Designing an antibody Fv against stage VI sporulation protein F

The target is stage VI sporulation protein F from Paenibacillaceae, or possibly one domain of it. The site is a largely helical surface, where hydrophobic side chains lie among basic residues and beside a loop bearing asparagines.

Target sequence: MRYVEYGISPELVQAVKERLKDPGLREQVKAMLQGVTKEHLQHPAAIRQLIASVSYVIDIAIDEQQTASITQFVLDQKIDPNNMFHLIKLWGMFR

Starting antibody Fv: VH: QVQLQESGPGLVKPSETLSLTCAVSGYSISDAFMLGWIRQPPGKGLEWIGSIIPFGFTFYNPSLKSRVTISVDTSKNQFSLKLSSVTAADTAVYYCAGMYDDLLALDNWGQGTLVTVSS VL: QSVLTQPPSVSAAPGQKVTISCSGSSSNTDIYYVSWYQQLPGTAPKLLIYDNNKRPSGIPDRFSGSKSGTSATLGITGLQTGDEADYYCGTTDSSNSLVFGGGTKLEIK

A model of the two together, with the target as the first chain:
């Protein structure tokens, strides 16, 4: 499954990856993701709020079209953040 | 070729901390999809201890979680296990293992090292 | 924590075939990937099957895997004396644990 098919910009993905090379920003994002549940990742409003929070921390603007595309992608992946194989697969899509 | 090799003390006293290191050659551990520790008590089956995946998230066996720490040293291409407050029940062969290919399975294993917990 | 149940042992003659079952508790293995490992006496486990039915490079096609519901099966055909080993299934359960079956000893008689 490829994120480009959802309209998610490869340029945005690359920009996020570059920002997250900073260990300090990586730890901040990791801390923000603590407590995120499978249920949060099946609720569009919760996903949108998470996107906004990450966007603020890494200082990358994410417009409404990209927010909608990322939201639908996350919904479709049916991510269980307590299942490490789900997270490994997600990582593999973006590396 | 990829190789994993466990090292550490083979004998640990009760109540002390078991500490093992896995040295990896043939690839950078920063590229691994998962790095993990598995143990096998003599004559018994495999038990997953815990894993670390990209972004540094750790996952631990709930029965061991309060006593386990897994860490990575990318500069040495090594990862480590610490298991605190050991008892005789922690006597086992300890394996490090990894997922360095996208197979969603442990595709490379160390040879294992026996750790005995005894007075 | 989920339990993966395997028969303690199976036996067959050289050249025959055998299946080894791996059964999960009712809910947890339906959505997770099953792997199979061979452990020859005195050695570390080796990956035989991943993603329920796929073989890594170097594993002959006489080893096969399948999954249905909460159950998985390893098939071995054309049995050789070198196949005498312990076999483990593995998967991820909903409590974020990597879970192994209890192991099945294959005896070649």
């Amino acid at each position: 499954m490829r994120y480009v098919e959802y309209g998610i910009s490869p340029e945005l993905v690359q920009a996020v990856k570059e920002r997250l090379k900073d260990p300090g920003l990586r730890e901040q994002v990791k801390a923000m993701l603590q407590g995120v549940t499978k249920e949060h990742l099946q609720h569009p409003a919760a996903i949108r709020q998470l996107i906004a929070s990450v966007s603020y921390v890494i200082d990358i603007a994410i417009d409404e079209q990209q927010t909608a595309s990322i939201t639908q992608f996350v919904l479709d992946q049916k991510i269980d953040p307590n299942n490490m194989f789900h997270l490994i697969k997600l990582w593999g899509m973006f590396r | 070729q990829v190789q994993l090799q466990e090292s550490g003390p083979g004998l640990v006293k009760p109540s002390e901390t078991l500490s093992l290191t896995c040295a990896v050659s043939g690839y950078s551990i920063s590229d691994a999809f998962m790095l993990g520790w598995i143990r096998q008590p003599p004559g018994k089956g495999l038990e997953w201890i815990g894993s670390i995946i990209p972004f540094g998230f750790t996952f631990y066996n709930p029965s061991l979680k309060s006593r386990v720490t897994i860490s990575v040293d990318t500069s040495k291409n090594q990862f480590s296990l610490k298991l605190s407050s050991v008892t005789a029940a922690d006597t086992a062969v300890y394996y490090c293992a990894g997922m360095y290919d996208d197979l969603l399975a442990l595709d490379n294993w160390g040879q294992g090292t026996l750790v005995t917990v005894s007075s | 924590q989920s339990v993966l149940t395997q028969p303690p042992s199976v036996s067959a003659a050289p050249g025959q075939k055998v299946t080894i079952s791996c059964s999960g508790s009712s809910s947890n293995t339906d959505i997770y990937y099953v792997s199979w490992y061979q452990q020859l006496p005195g050695t570390a486990p080796k990956l035989l099957i991943y993603d329920n039915n796929k073989r890594p490079s170097g594993i002959p096609d006489r080893f096969s895997g399948s999954k249905s519901g909460t159950s998985a099966t390893l098939g071995i055909t054309g049995l050789q004396t070198g196949d005498e080993a312990d076999y483990y299934c593995g998967t991820t359960d909903s409590s974020n644990s990597l879970v192994f079956g209890g192991g099945t000893k294959l005896e070649i008689k």

All structures and outcomes here are computed, and only experiments could confirm them. Numbering runs sequentially along each chain. Antibody residues are marked heavy or light, and all others belong to the target.

In the starting model, heavy Phe33 lies against target Ile88, Trp91, Gly92 and Arg95. CDR-H2 spans two patches, one around Met84 and Leu87 and another around Arg26 and Lys30. CDR-H3 covers Phe85, Ile88 and Lys89, while the light chain meets the loop at Asn82 and Asn83. Each variant is made from, and compared with, the best design so far, called the parent sequence.

1. What happens with heavy I53V + light Y32M + light T92P? The modelled interface holds about level, and the parent sequence stays. The shorter heavy Val53 keeps target Met84 and Ile88 but no longer reaches Leu87. Light Met32 gives up the tyrosine's contact with Asn83, while light Pro92 rests against Phe85, which the threonine only grazed. These differences may be minor, or they may offset one another.

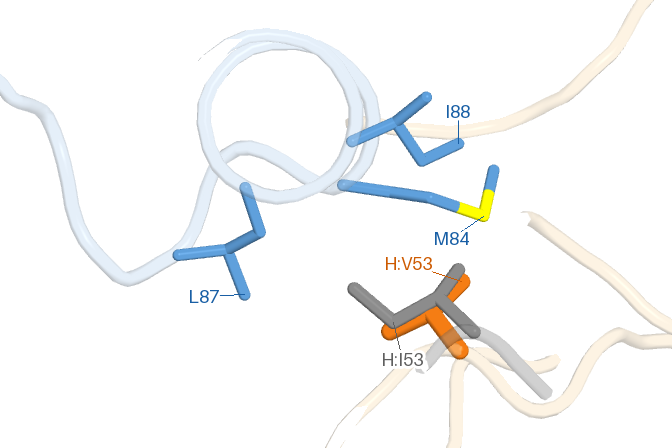
Heavy I53V is shown with the old side chain in gray, the new one in orange, and target Met84, Leu87 and Ile88 in blue. Only one of the repeated predictions is pictured each time, with dashes for its possible hydrogen bonds; the text counts only contacts that most of the models share.

2. How does the site respond to the large aromatics of heavy F59W + light D93Y + light L98Y? The modelled interface deteriorates. Heavy Trp59 covers Met84 and Leu87, as the phenylalanine did. Light Tyr93 loses the aspartate's faint contact with Asn83, and light Tyr98 settles on Met84 and Phe85, where the leucine only brushed Met84. Heavy Met34, Ile53 and Met99 each lose some packing on this patch, which suggests crowding, although no single change can be blamed.

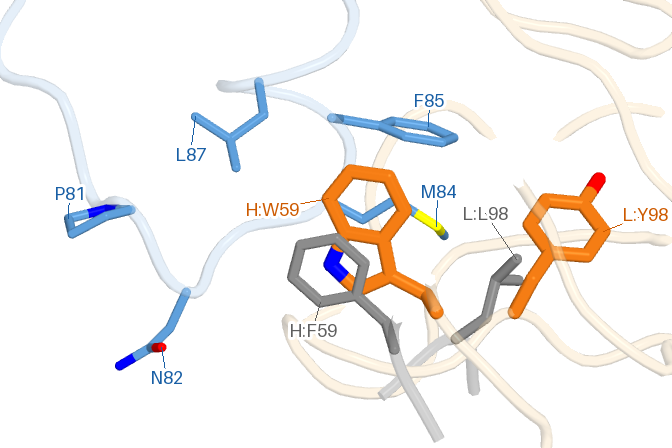
Heavy F59W and light L98Y appear with target Met84, Phe85 and Leu87.

3. What comes of the polar set heavy I53E + heavy L104R + light Y32N? This variant worsens the modelled interface. Heavy Glu53 leaves Met84, Leu87 and Ile88 and merely skims Trp91. Heavy Arg104 stays against Lys89, a like charge, but loses Phe85 and Ile88, and light Asn32 lets go of Asn83. The likely cost is that charged side chains replace those that covered the target's hydrophobic centre.

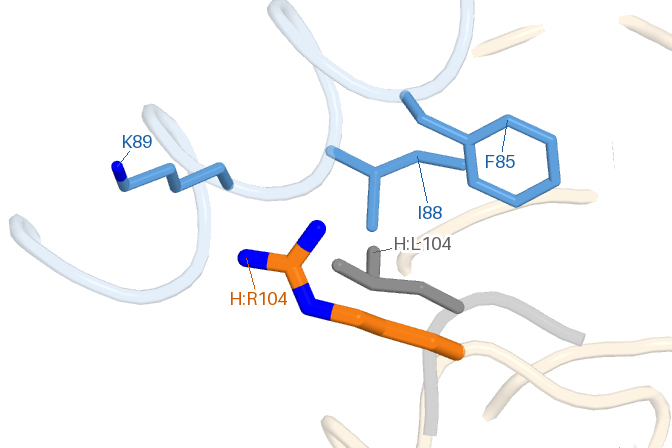
Heavy L104R is drawn beside target Phe85, Ile88 and Lys89.

4. What does heavy F33V do alone? It makes the modelled interface deteriorate. The phenylalanine spans Ile88, Trp91, Gly92 and Arg95, whereas the valine reaches only Ile88 and Arg95. New contacts elsewhere, including heavy Phe57 against Gln34, apparently do not make up for the ring's broad coverage of this helix end.

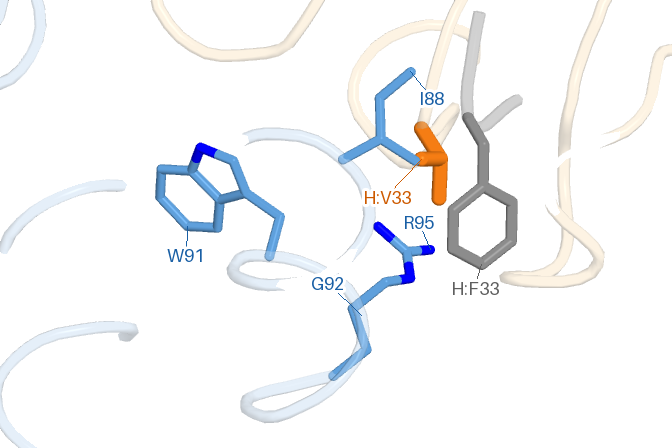
Heavy F33V is shown with target Ile88, Trp91, Gly92 and Arg95.

5. How does heavy G56S, which adds a small side chain in CDR-H2, fare? The modelled interface is poorer for it. Serine keeps the glycine's backbone hydrogen bond to Lys30, and the light chain gains hydrogen bonds to Asn83 and Asp80. However, heavy Met34 leaves Met84, heavy Ile53 leaves Leu87 and heavy Pro54 leaves Trp91. Glycine allows backbone angles that other residues resist, so replacing it may alter how the loop sits.

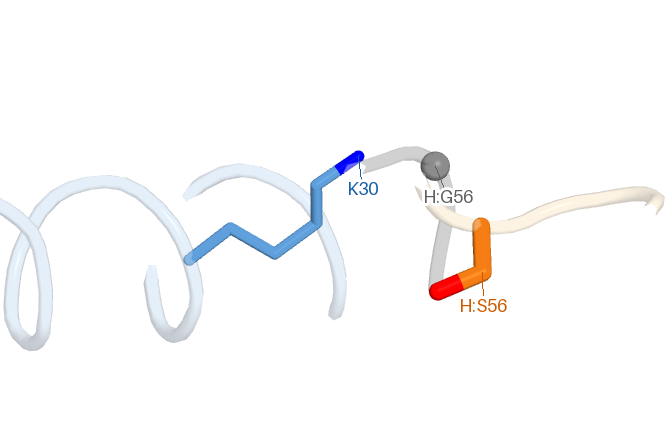
Heavy G56S is drawn next to target Lys30.

6. What follows from heavy I53Y? The result is a deterioration of the modelled interface. The tyrosine keeps Met84 and Ile88 and trades Leu87 for Phe85. Heavy Met34 loses both Met84 and Ile88, as though displaced by the larger ring, and heavy Phe55 loses Leu20. Heavy Asp101 and Asp102 form salt bridges with target Arg95, but these do not appear to repay the disturbed packing.

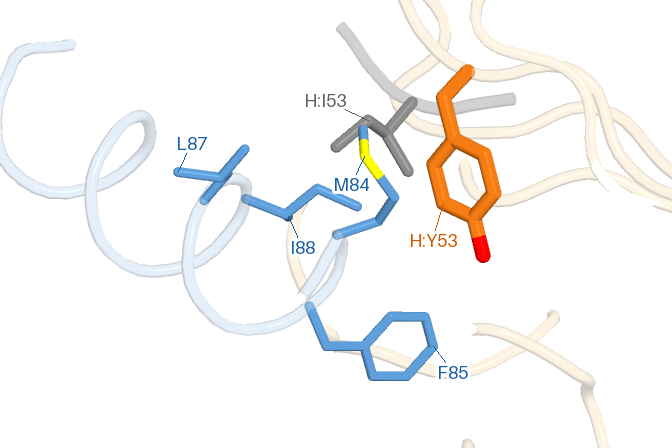
Heavy I53Y appears among target Met84, Phe85, Leu87 and Ile88.

7. What if heavy F55I + heavy F57E replaces two CDR-H2 rings? The modelled interface comes out much the same, so the parent sequence is retained. Heavy Ile55 withdraws from Leu20, Arg26, Val29 and Lys30 and only brushes Trp91. Heavy Glu57 exchanges packing against Lys30 and Leu33 for a salt bridge with Lys30. Pairing charges on this basic flank may compensate for the lost hydrophobic contact.

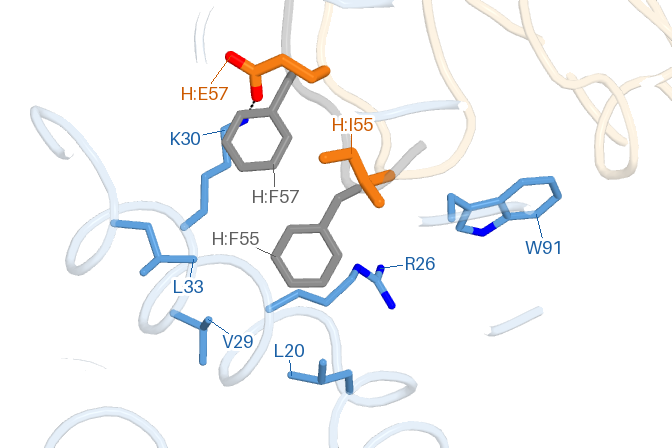
Heavy F55I and F57E are shown with target Leu20, Arg26, Val29, Lys30, Leu33 and Trp91.

8. What is the effect of heavy F55L? The modelled interface improves, and this variant becomes the parent sequence. Where the phenylalanine lay against Leu20, Arg26, Val29 and Lys30, the leucine keeps Arg26 and picks up Trp91. Elsewhere, heavy Met99 loses Phe85. Leucine may fit well against the tryptophan's flat ring, but the contacts alone do not clearly explain the gain.

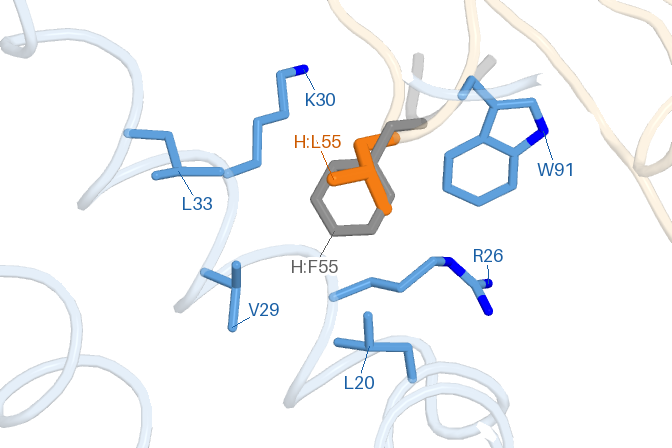
Heavy F55L is drawn with target Leu20, Arg26, Val29, Lys30 and Trp91.

9. With heavy Leu55 in place, how does heavy F33V behave? Once more the modelled interface deteriorates. This time the valine holds Ile88, Trp91 and Arg95, giving up only Gly92. Heavy Met34 slips off Met84, while new hydrogen bonds form to Arg95, Pro81 and Asn82. The smaller side chain probably fills this space less fully when nothing else is changed with it.

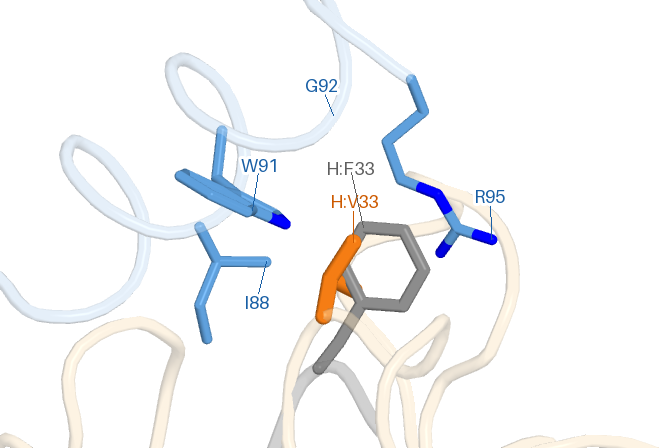
Heavy F33V appears beside target Ile88, Trp91, Gly92 and Arg95.

10. Where does light Y33F + light N96F + light L98R lead? The modelled interface deteriorates sharply, and the antibody can no longer be placed reliably on the target. In the parent sequence, light Tyr33 hydrogen bonds to Lys89, light Asn96 bonds to the backbone of Asn82, and light Leu98 sits at the edge of Phe85. The new contacts are unknown, but phenylalanine side chains cannot make those bonds, and the arginine may bring a charge too near the hydrophobic centre.

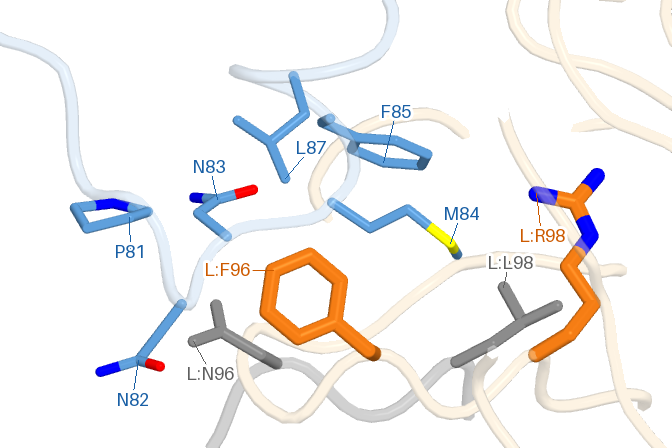
Light N96F and L98R are shown with target Asn82, Asn83, Met84 and Phe85.

11. What about an acid at that position, light L98E? The modelled interface loses ground. The leucine scarcely met Phe85, whereas the glutamate lies against Met84. Light Asn96 also gains contact with Met84, but heavy Phe59 loses Leu87. A carboxylate beside methionine probably sheds water without finding a charged partner, so a new contact can still be a liability.

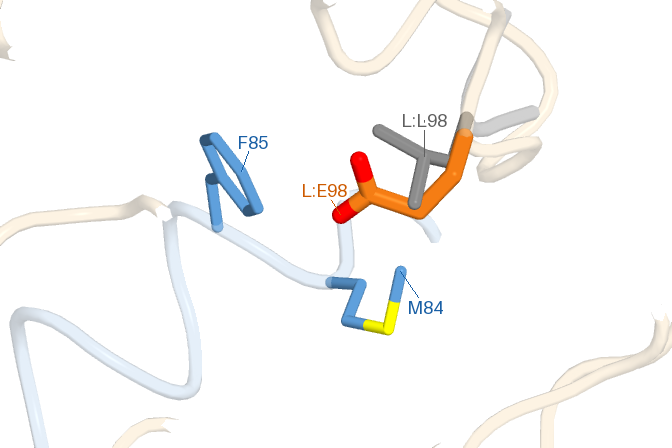
Light L98E is drawn near target Met84 and Phe85.

12. How does heavy G56F turn out? With this change the modelled interface deteriorates. The backbone hydrogen bond to Lys30 survives, and the new ring reaches Arg26 and Trp91. In exchange, heavy Phe33 loses Trp91, and heavy Met34 and Ile53 both come away from target Met84. As with serine, a side chain here seems to unsettle the surrounding packing.

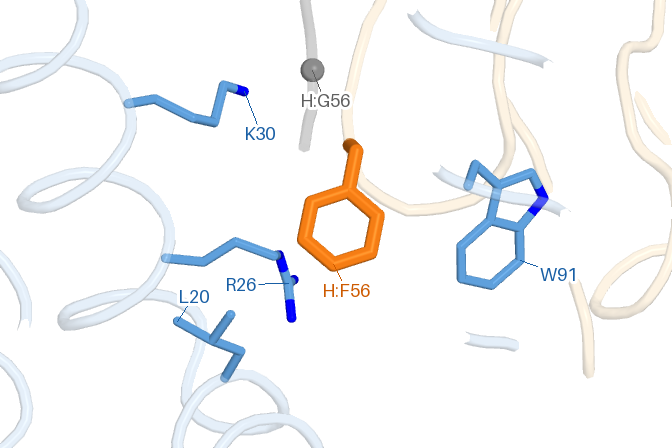
Heavy G56F appears with target Leu20, Arg26, Lys30 and Trp91.

13. What results from heavy F33V + heavy L55F + light T92I? The modelled interface improves, and all three changes pass into the parent sequence. Heavy Val33 loses Trp91, but the restored heavy Phe55 covers it along with Leu20, Val29, Lys30 and Leu33, leaving Arg26. Light Ile92 extends the threonine's contact with Phe85 to Met84 and Ile88, both of which heavy Ile53 vacates. The valine was unfavorable alone, so its companions may outweigh its cost or make it fit differently; their shares cannot be separated.

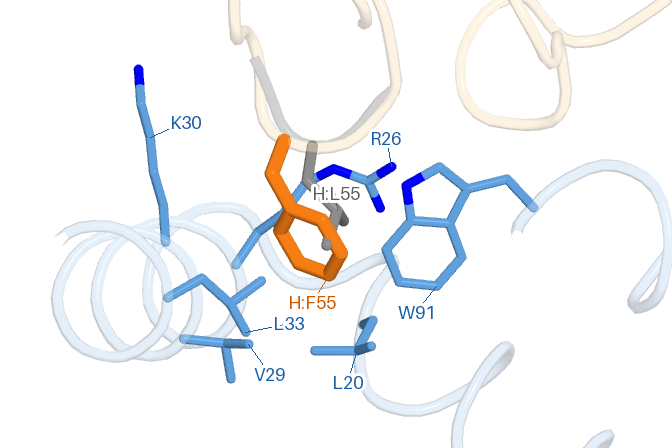
Heavy L55F is shown among target Leu20, Arg26, Val29, Lys30, Leu33 and Trp91.

14. What does heavy S30L + light Y33E bring? It improves the modelled interface, and both changes are carried forward. Heavy Ser30 had no lasting contact, while the leucine lies against Lys21 and Arg26, whose long carbon stems offer nonpolar surface. Light Glu33 keeps only a trace of the tyrosine's contact with Phe85. The added leucine packing is a plausible cause, though an acid near this basic site could also contribute.

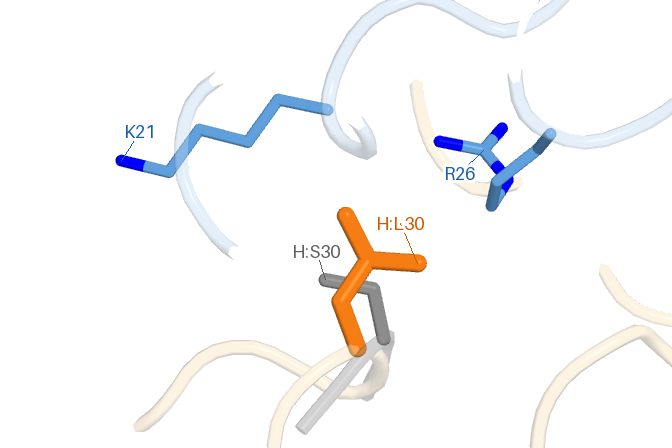
Heavy S30L is drawn with target Lys21 and Arg26.

15. What does a single methyl group do, in heavy G56A? The modelled interface deteriorates greatly. Alanine presses against Lys30, which the glycine in this parent sequence only grazes. The adjacent heavy Phe57 abandons Lys30, Leu33 and Gln34 and turns up against Leu87. Since serine, phenylalanine and alanine all fare worse, the loop probably depends on glycine's flexibility or its lack of bulk.

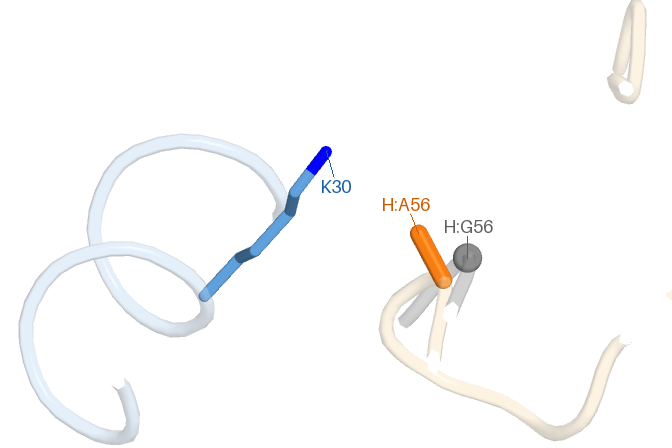
Heavy G56A appears next to target Lys30.

16. How does light Y32M + light I92P play out? The modelled interface deteriorates, and neither change is kept. Light Tyr32 hydrogen bonds to Asn83 and leans on Phe85, and the methionine does neither. Light Pro92 retains Phe85 but loses the isoleucine's contact with Met84. The same two residues were tolerated in the first variant, perhaps because these positions then had less to lose.

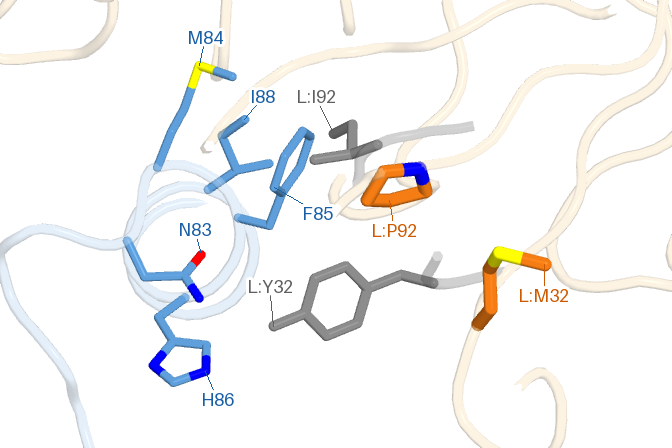
Light I92P and Y32M are shown with target Asn83, Met84 and Phe85.

The best design is variant 14, which differs from the start by heavy S30L + heavy F33V + light Y33E + light T92I. Its modelled interface is greatly improved over the starting one and is predicted with confidence.

Final sequence: VH: QVQLQESGPGLVKPSETLSLTCAVSGYSILDAVMLGWIRQPPGKGLEWIGSIIPFGFTFYNPSLKSRVTISVDTSKNQFSLKLSSVTAADTAVYYCAGMYDDLLALDNWGQGTLVTVSS VL: QSVLTQPPSVSAAPGQKVTISCSGSSSNTDIYEVSWYQQLPGTAPKLLIYDNNKRPSGIPDRFSGSKSGTSATLGITGLQTGDEADYYCGTIDSSNSLVFGGGTKLEIK

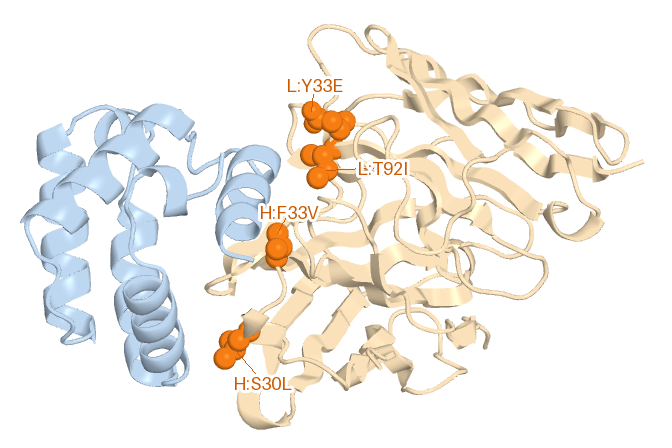
The whole final complex is shown with the target in pale blue, the antibody in pale orange, and the side chains that differ from the start as orange spheres.

The predictions favor a binder that covers target Met84, Phe85, Leu87 and Ile88 with well-fitted hydrophobic side chains. Here heavy Trp48, Ile53, Phe59, Met99 and Leu104 do that work, together with light Ile92. Target Trp91 is enclosed by heavy Val33, Pro54 and Phe55, and heavy Phe55 and Phe57 extend the cover to target Lys30 and Leu33. The preferred size at heavy positions 33 and 55 has to be judged in context, since valine at 33 succeeds only alongside other changes.

Around that centre, the favored design keeps glycine at heavy position 56 and lays heavy Leu30 along target Lys21 and Arg26. It meets the Asn82 to Met84 stretch with side chains that can hydrogen bond, light Tyr32 and light Asn96. The predictions argue against replacing heavy Gly56, crowding the centre with larger aromatics, or stripping the light chain of those hydrogen bonds. Charge appears tolerable on the flank, as when a glutamate pairs with target Lys30, but is best kept off the hydrophobic centre.